# Side-chain changes in a minibinder against a GST N-terminal domain protein

The starting design is a helical minibinder of 85 residues, modelled against a GST N-terminal domain-containing protein from Oikopleura dioica.

Target sequence, possibly one domain of the protein: MSRSKLLLYGSASSSAARRVRAVLIYKNIEFEEIMIDIAKGDAKYKALVNPMGMVPAVKFPQSDSVLFESLPIMELINELYREKPILPKDPYELARCRQITEIVNSGMFQKPSIFKV

Starting binder: SEEEREIDEIVEELVERGGEEALELLRLFIMIVRSGGDAREFVEAVRREGQPGYARLAEFLARASSPELAERLEERLAEALARRR

Co-folded model of the target and the binder:
């Protein structure tokens, strides 16, 4: 029953998938990877796993469903696998972590010229 | 101090020249340190990813594992991104 492993649907070219993998490695969580060629597309993946066709997505051994989007994935990993936390338990510290997350997301997506050098 | 100068250089480089990925990794680092986590082990996990573009960031983070440094990095990052708005 607890012998199934977490399944990470990823890609070598996806930075979001690499972040989830780094968290899994950091927490010493056993996982299997299924590589998706998002450039060519994968109709079976879209139909059965992630209708958006994007990576990462994760199937947790504790659930029949698949979760996608890297931030919710990492938050759930942190809740289900308590060792080596990546989010603080204190509600004020947690809010600050979410604040910097929002600042980074805003700064990257609203102002693409930030990264044009 | 040398540490503060290095923080300024790394944050400025990340904001001006770093890709989305480098900023996201720095954010994860800050979160891990604020959670009481082991920054050295996180840097090792990043190194096992094998992406060459992370080498300087990983090297800096391996030296800079204190909660005080993470707080300064967060403040400098927020300031740098706010200036671009």
């Amino acid at each position: 029953m607890s012998r199934s492993k977490l399944l990470l649907y990823g890609s070598a070219s996806s930075s979001a998938a690499r972040r989830v993998r780094a968290v899994l490695i950091y927490k010493n969580i056993e996982f299997e990877e299924i590589m998706i060629d998002i450039a060519k597309g994968d109709a079976k993946y879209k139909a059965l796993v992630n209708p958006m066709g994007m990576v990462p997505a994760v199937k947790f051994p504790q659930s029949d469903s698949v979760l996608f989007e890297s931030l919710p994935i990492m938050e759930l990993i942190n809740e289900l696998y308590r060792e080596k936390p990546i989010l603080p338990k204190d509600p004020y510290e947690l809010a600050r972590c979410r604040q910097i997350t929002e600042i980074v997301n805003s700064g990257m997506f609203q102002k693409p010229s930030i990264f044009k050098v | 101090s040398e540490e503060e100068r290095e923080i300024d250089e790394i944050v400025e480089e990340l904001v001006e020249r770093g890709g989305e990925e480098a900023l996201e990794l720095l954010r994860l680092f800050i979160m891990i340190v604020r959670s009481g986590g082991d920054a050295r082990e996180f840097v090792e996990a990043v190194r096992r990813e094998g992406q060459p573009g992370y080498a300087r960031l990983a090297e800096f983070l391996a030296r800079a594992s204190s909660p005080e440094l993470a707080e300064r990095l967060e403040e400098r990052l927020a300031e740098a991104l706010a200036r671009r708005r």

All structures and shifts in binding described here are computed, not measured.

Binder helix 2 supplies most of the interface. Its Glu21 and Glu24 meet the target's Arg18 and Arg19, its Arg27 lies across the target's Ile100, Thr101 and Val104, and its far end reaches the target loop around Ile86. Binder helix 3 covers the target's Ile25 and Tyr26, while helix 5 also leans on Ile100 and Val104. This design is the current lead until a candidate improves on it.

## 1. E20G

With E20G, predicted binding is essentially unchanged. Binder Glu20 rests against target Met108, which glycine only grazes, so that contact seems to contribute little. The change is not kept.

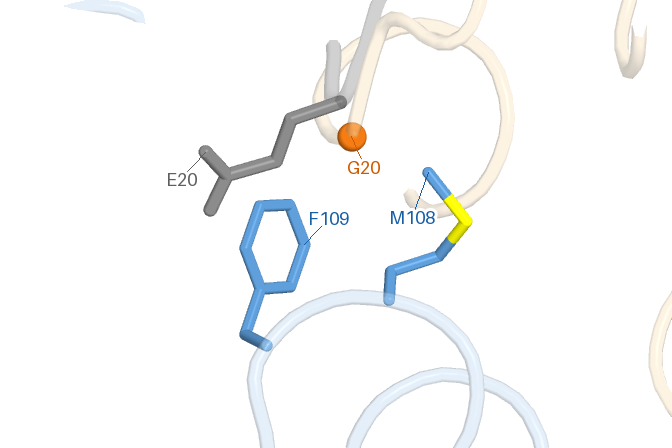
E20G beside target Met108 and Phe109, with the old side chain gray, the new one orange and target residues blue. Here and below, any dashes link polar atoms that lie close in one sampled model; the text goes by what most predictions agree on, which may be fewer bonds.

## 2. E21R, Q51R and E74I

Together, E21R, Q51R and E74I are expected to make a much weaker binder. In the current lead, Glu21 forms a salt bridge with target Arg18, Gln51 touches the same arginine, and Glu74 meets target Ile100. The candidate cannot be placed reliably. Repulsion between the new arginines and target Arg18 is plausible, but no change is tested alone.

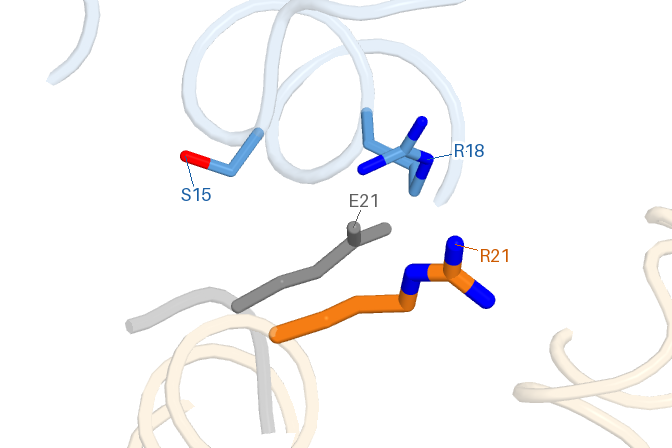
E21R with target Ser15 and Arg18.

## 3. G37F, E41D and R85F

Predicted affinity is far lower with G37F, E41D and R85F. Binder Glu41 lies against target Tyr26 and pairs with target Lys84, whereas binder loop residues Gly37 and Arg85 only skim the surface. Aspartate may be too short to do the same job, or the loop may need its flexible glycine. Without a dependable model of the complex, both remain guesses.

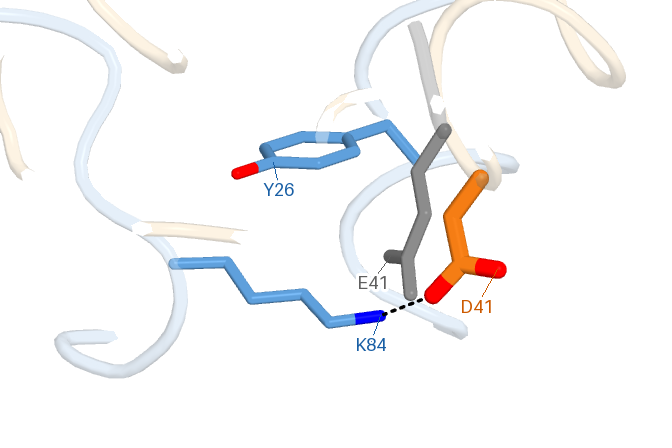
E41D with target Tyr26 and Lys84.

## 4. E24T

On its own, E24T is predicted to be harmful. Binder Glu24 contacts target Arg19 and Met108, and the threonine version has no trustworthy placement. A long acidic side chain probably suits this arginine-rich patch better than a short neutral one, and threonine's branching also makes it a poorer helix former.

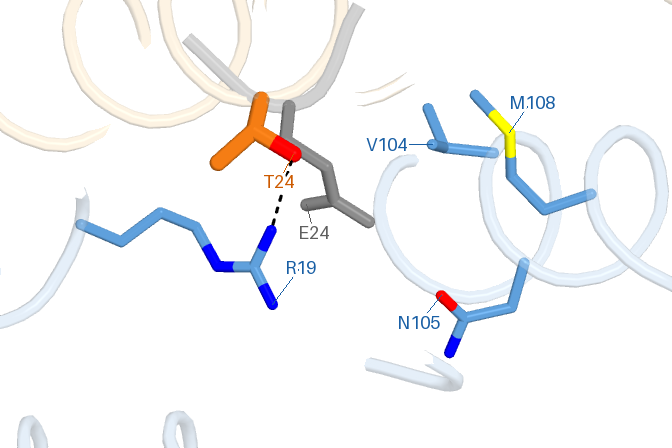
E24T among target Arg19, Val104, Asn105 and Met108.

## 5. R17T

R17T is predicted to be harmless, though it brings no gain. Neither residue makes lasting contact with the target from this binder loop. Binder Leu28 loses touch with target Arg19 at no apparent cost, and the starting design remains the current lead.

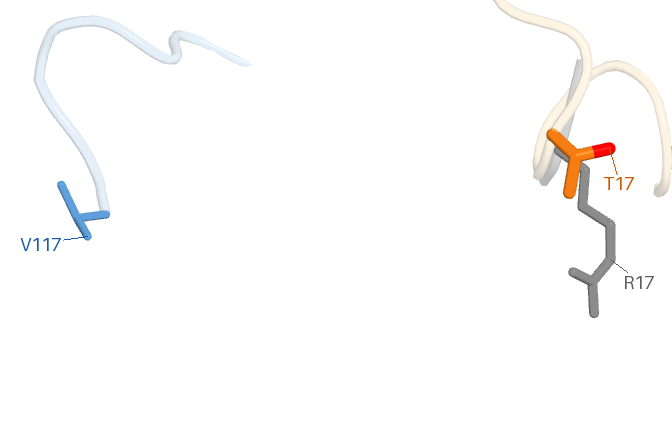
R17T with target Val117.

## 6. M31T and S35A

Predicted binding is improved by M31T and S35A, and this candidate becomes the current lead. Binder Ser35 gives up its hydrogen bonds to the backbone of target Ile86 and Leu87, but alanine fits along that loop from Pro85 to Pro88. Binder Thr31 keeps methionine's contacts with target Leu87 and Cys97 and adds its own hydrogen bond to the Ile86 backbone.

The positions appear to trade roles, with threonine satisfying the loop's polar backbone and alanine matching its nonpolar side chains. The credit belongs to the pair.

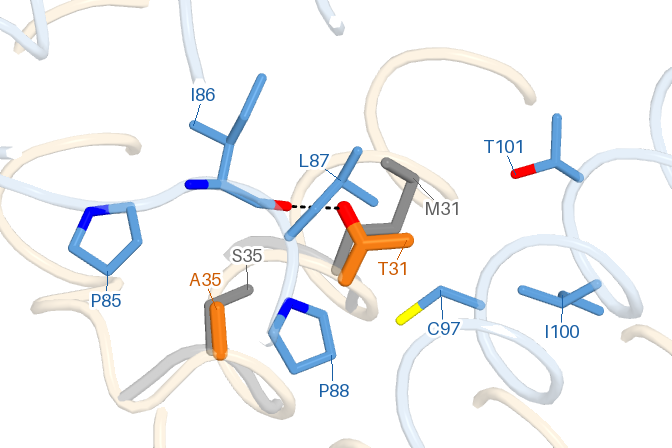
M31T and S35A near the target's Pro85 to Pro88 loop and Cys97.

## 7. E21G, R34A and G37Y

Combining E21G, R34A and G37Y sharply reduces predicted binding. The changes remove the salt bridges from binder Glu21 to target Arg18 and from binder Arg34 to target Glu93. They also put glycine in a helix and a bulky ring in a loop. Any of these could matter, and the candidate's position is too uncertain to tell which.

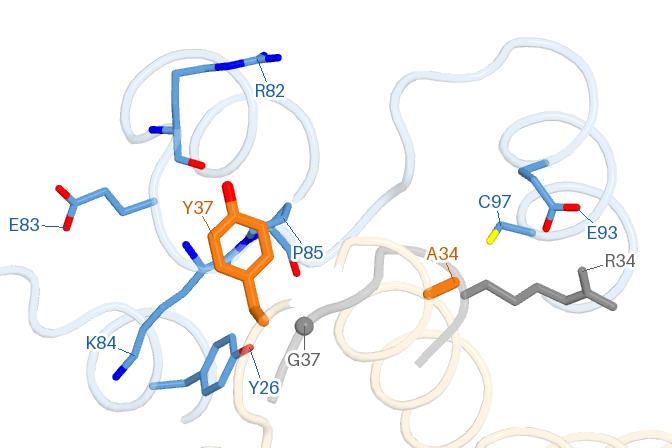
R34A and G37Y, laid onto the earlier design's pose, near target Tyr26, Pro85, Glu93 and Cys97.

## 8. E74F

The E74F candidate is expected to be a stronger binder and takes over as the current lead. On binder helix 5, Glu74 pairs with target Arg96 and touches Ile100. Phenylalanine forgoes the salt bridge and reaches target Ile100, Val104 and Phe115, suggesting that covering this hydrophobic patch is worth more than the charge pair.

Contacts also shift along helix 2. Binder Glu20, Leu23 and Glu24 leave target Met108, the latter two gain target Val104, and Leu23 also meets target Phe109.

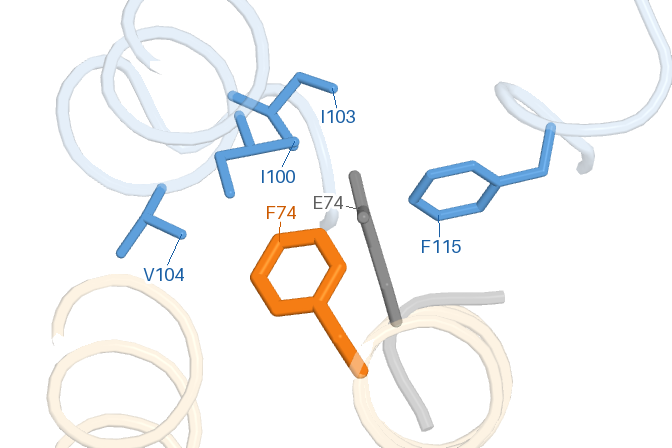
E74F, with the old binder laid onto the new pose, beside target Ile100, Ile103, Val104 and Phe115.

## 9. E21M, R27I and F74M

E21M, R27I and F74M are predicted to be very harmful as a set. Binder Met21 still touches target Ser15 and Arg18 but cannot form a salt bridge. Binder Ile27 retains target Ile100, Thr101 and Val104, while binder Met74 holds only Ile100. Other contacts vanish too, including binder Leu28 with target Met74. Lost charge pairing and thinner packing may both contribute.

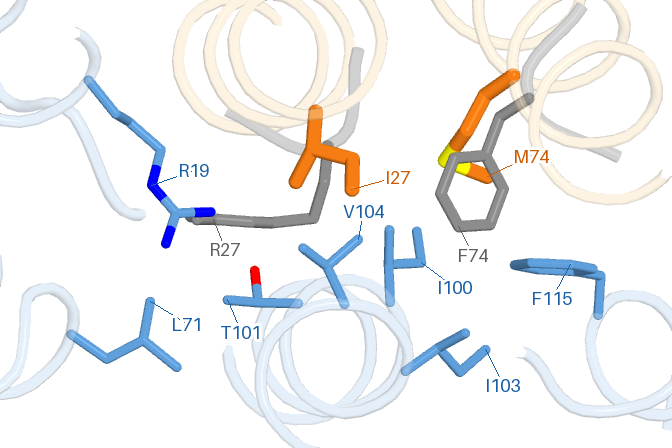
R27I and F74M with target Arg19, Ile100, Thr101, Val104 and Phe115.

## 10. R34A, E49G and Y54L

With R34A, E49G and Y54L, predicted affinity is higher, and all three are carried forward in the current lead. Binder Ala34 settles against target Pro88, losing the salt bridge to target Glu93 but also escaping the like charge of target Arg96. At the end of binder helix 3, Gly49 exchanges a salt bridge to target Arg21 for a backbone hydrogen bond, and nearby binder Pro52 gains target Arg18. Binder position 54 has no stable target contact before or after.

Smaller side chains may allow a closer fit, though the individual contributions cannot be separated.

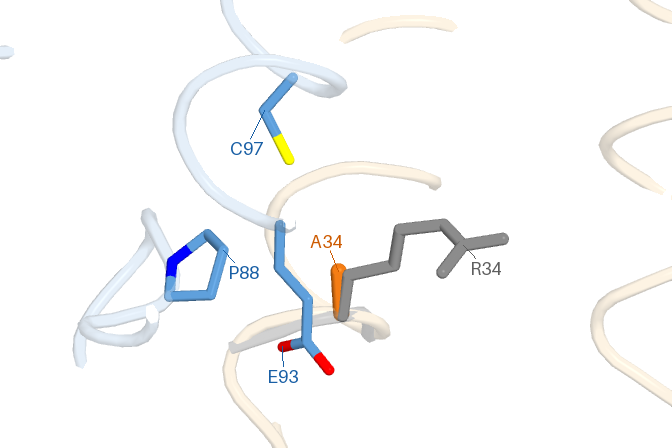
R34A with target Pro88, Glu93 and Cys97.

## 11. I32F

I32F lowers predicted affinity. Binder Ile32 touches both Tyr26 and Ile86 of the target, whereas phenylalanine keeps only Tyr26. Binder Phe42 also loses that tyrosine, although binder Leu28 regains target Arg19. The ring seems to be the wrong shape here, disturbing packing that isoleucine supports.

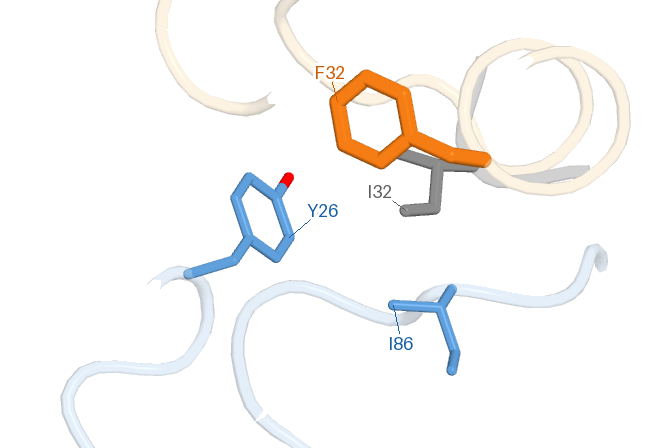
I32F with target Tyr26 and Ile86.

## 12. V46Q and R83L

A much weaker binder is expected from V46Q and R83L. Binder Gln46 touches target Ala22 more fully than valine does, position 83 makes no persistent contact either way, and binder Leu81 loses target Phe109. These differences hardly explain so large a drop. One possibility is that polar glutamine is costly to bury where valine sits.

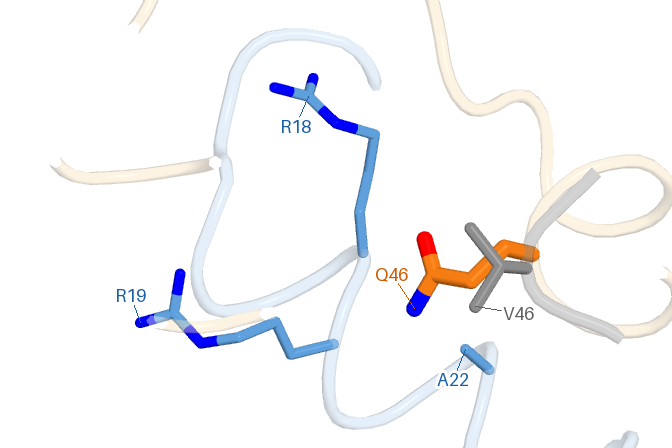
V46Q with target Arg18, Arg19 and Ala22.

## 13. R27Y, G50D and L81Q

After R27Y, G50D and L81Q, predicted binding is greatly reduced. Binder Tyr27 leans on target Arg19 but lets go of Ile100, while binder Gln81 still meets target Phe109. The backbone hydrogen bonds from binder Gly50 to target Arg18 and from binder Gly49 to target Arg21 both disappear. That turn may need a conformation that glycine adopts easily, but lost packing at binder Leu23 and Thr31 could also matter.

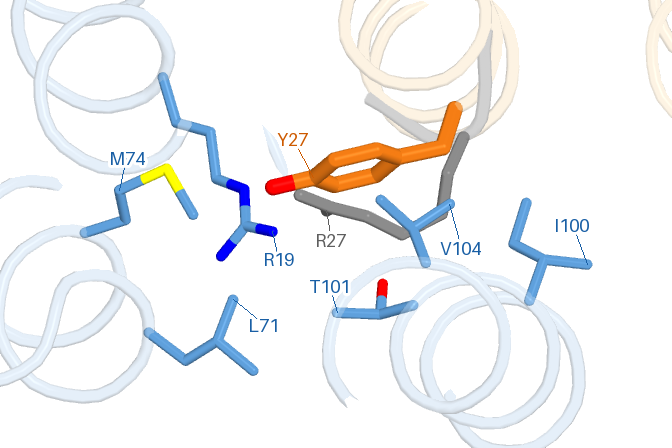
R27Y with target Arg19, Ile100, Thr101 and Val104.

## 14. L23F, A35G and R84K

The candidate carrying L23F, A35G and R84K has far lower predicted affinity. Binder Ala35 contacts the target from Pro85 to Pro88, but glycine merely brushes Pro85. Binder Phe23 trades target Phe109 for Ile100, and binder position 84 stays out of steady contact. Losing alanine's methyl group, which both fills space and favors a helix, is a likely contributor.

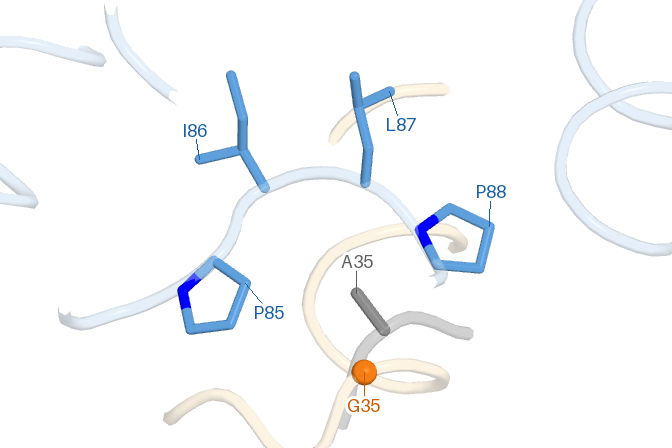
A35G with target Pro85, Ile86, Leu87 and Pro88.

## 15. A34R and Q51F

A34R and Q51F leave predicted binding about the same, so neither is adopted. Binder Arg34 recovers its salt bridge with target Glu93, binder Phe51 spreads over target Arg18, Arg19 and Ala22, and binder Glu21 gains a hydrogen bond to target Ser15. The changes may offset each other or may each matter little. Extra contacts do not guarantee a better prediction.

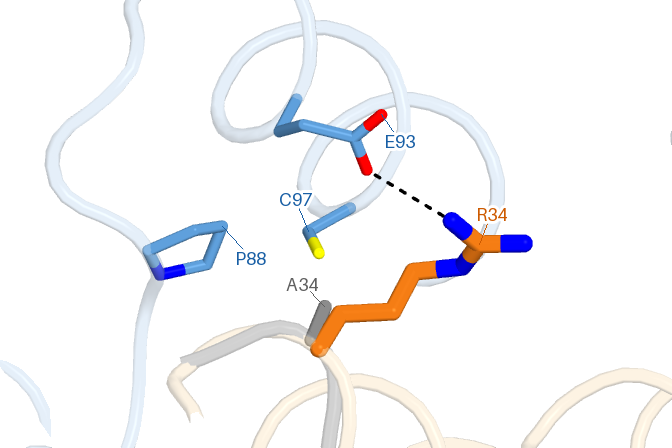
A34R with target Pro88, Glu93 and Cys97.

## 16. R27L

Predicted binding is reduced by R27L. Binder Arg27 sits near the like charge of target Arg19, yet it spans target Ile100, Thr101 and Val104. Leucine removes the charge but misses Val104, and binder Pro52 parts from target Arg18. Arginine's reach and shape seem to outweigh any repulsion. The isoleucine and tyrosine candidates fit this reading, although both carry other changes.

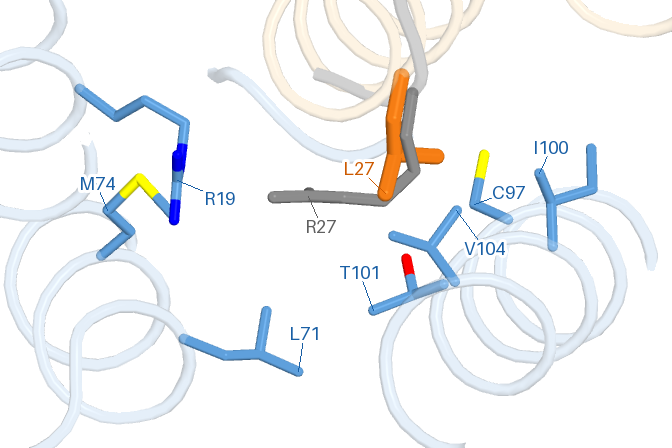
R27L with target Arg19, Ile100, Thr101 and Val104.

## 17. L25A

The single change L25A is predicted to be strongly harmful. Binder Leu25 has only a glancing contact with target Arg19, and alanine has no steady one, so the interface offers little explanation. Leucine may instead support the binder's own fold and hold helix 2 in position.

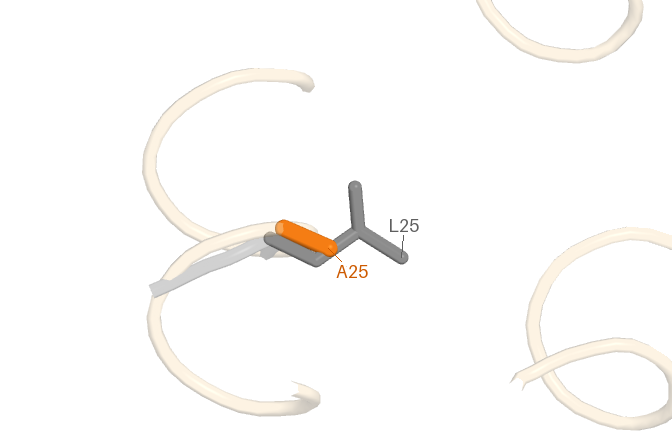
L25A, with no target residue close enough to be drawn.

## The final design

The best design is candidate 10, which carries M31T, R34A, S35A, E49G, Y54L and E74F. It is expected to be a much stronger binder than the starting design, and its interface is modelled with confidence.

Final sequence: SEEEREIDEIVEELVERGGEEALELLRLFITIVAAGGDAREFVEAVRRGGQPGLARLAEFLARASSPELAERLFERLAEALARRR

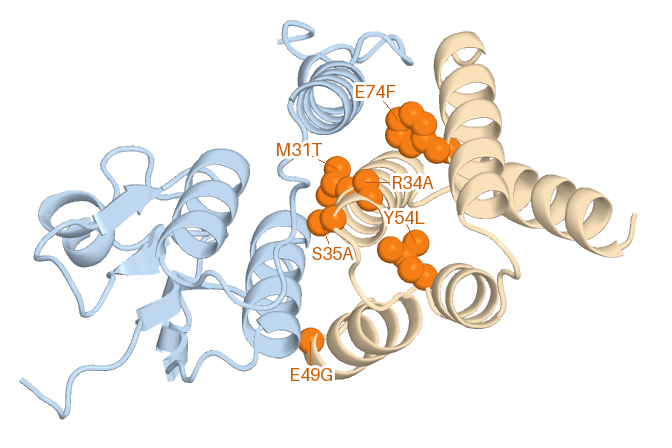
The final complex, with the target pale blue, the binder pale orange and side chains that differ from the start as orange spheres.

## What this target wants from a binder

At the target's basic patch of Arg18, Arg19 and Arg21, the predictions favor long acidic side chains and backbone hydrogen bonds. Binder Glu21 and Glu24 provide the salt bridges, and Gly49 and Gly50 provide the backbone. Of these, only Glu24 is tested alone.

On the target's hydrophobic face around Ile100 and Val104, they favor an aromatic ring at binder position 74 and a long arginine at 27, with binder Leu23 and Leu81 covering nearby target Phe109. Against the target's Pro85 to Pro88 loop, the favored combination is small: a hydrogen-bonding threonine at binder position 31 and alanine at 35. Binder Ile32 links that loop to target Tyr26, which binder Glu41, Phe42 and Ala45 also touch. Binder positions 17, 20 and 34 appear more tolerant.

Within the binder, the predictions argue against threonine at 24, leucine at 27, phenylalanine at 32 and trimming Leu25, however slight its target contact. Less directly, since the evidence comes from combined changes, they discourage removing the negative charge at 21, reducing Ala35 to glycine, making Val46 polar and replacing Gly50.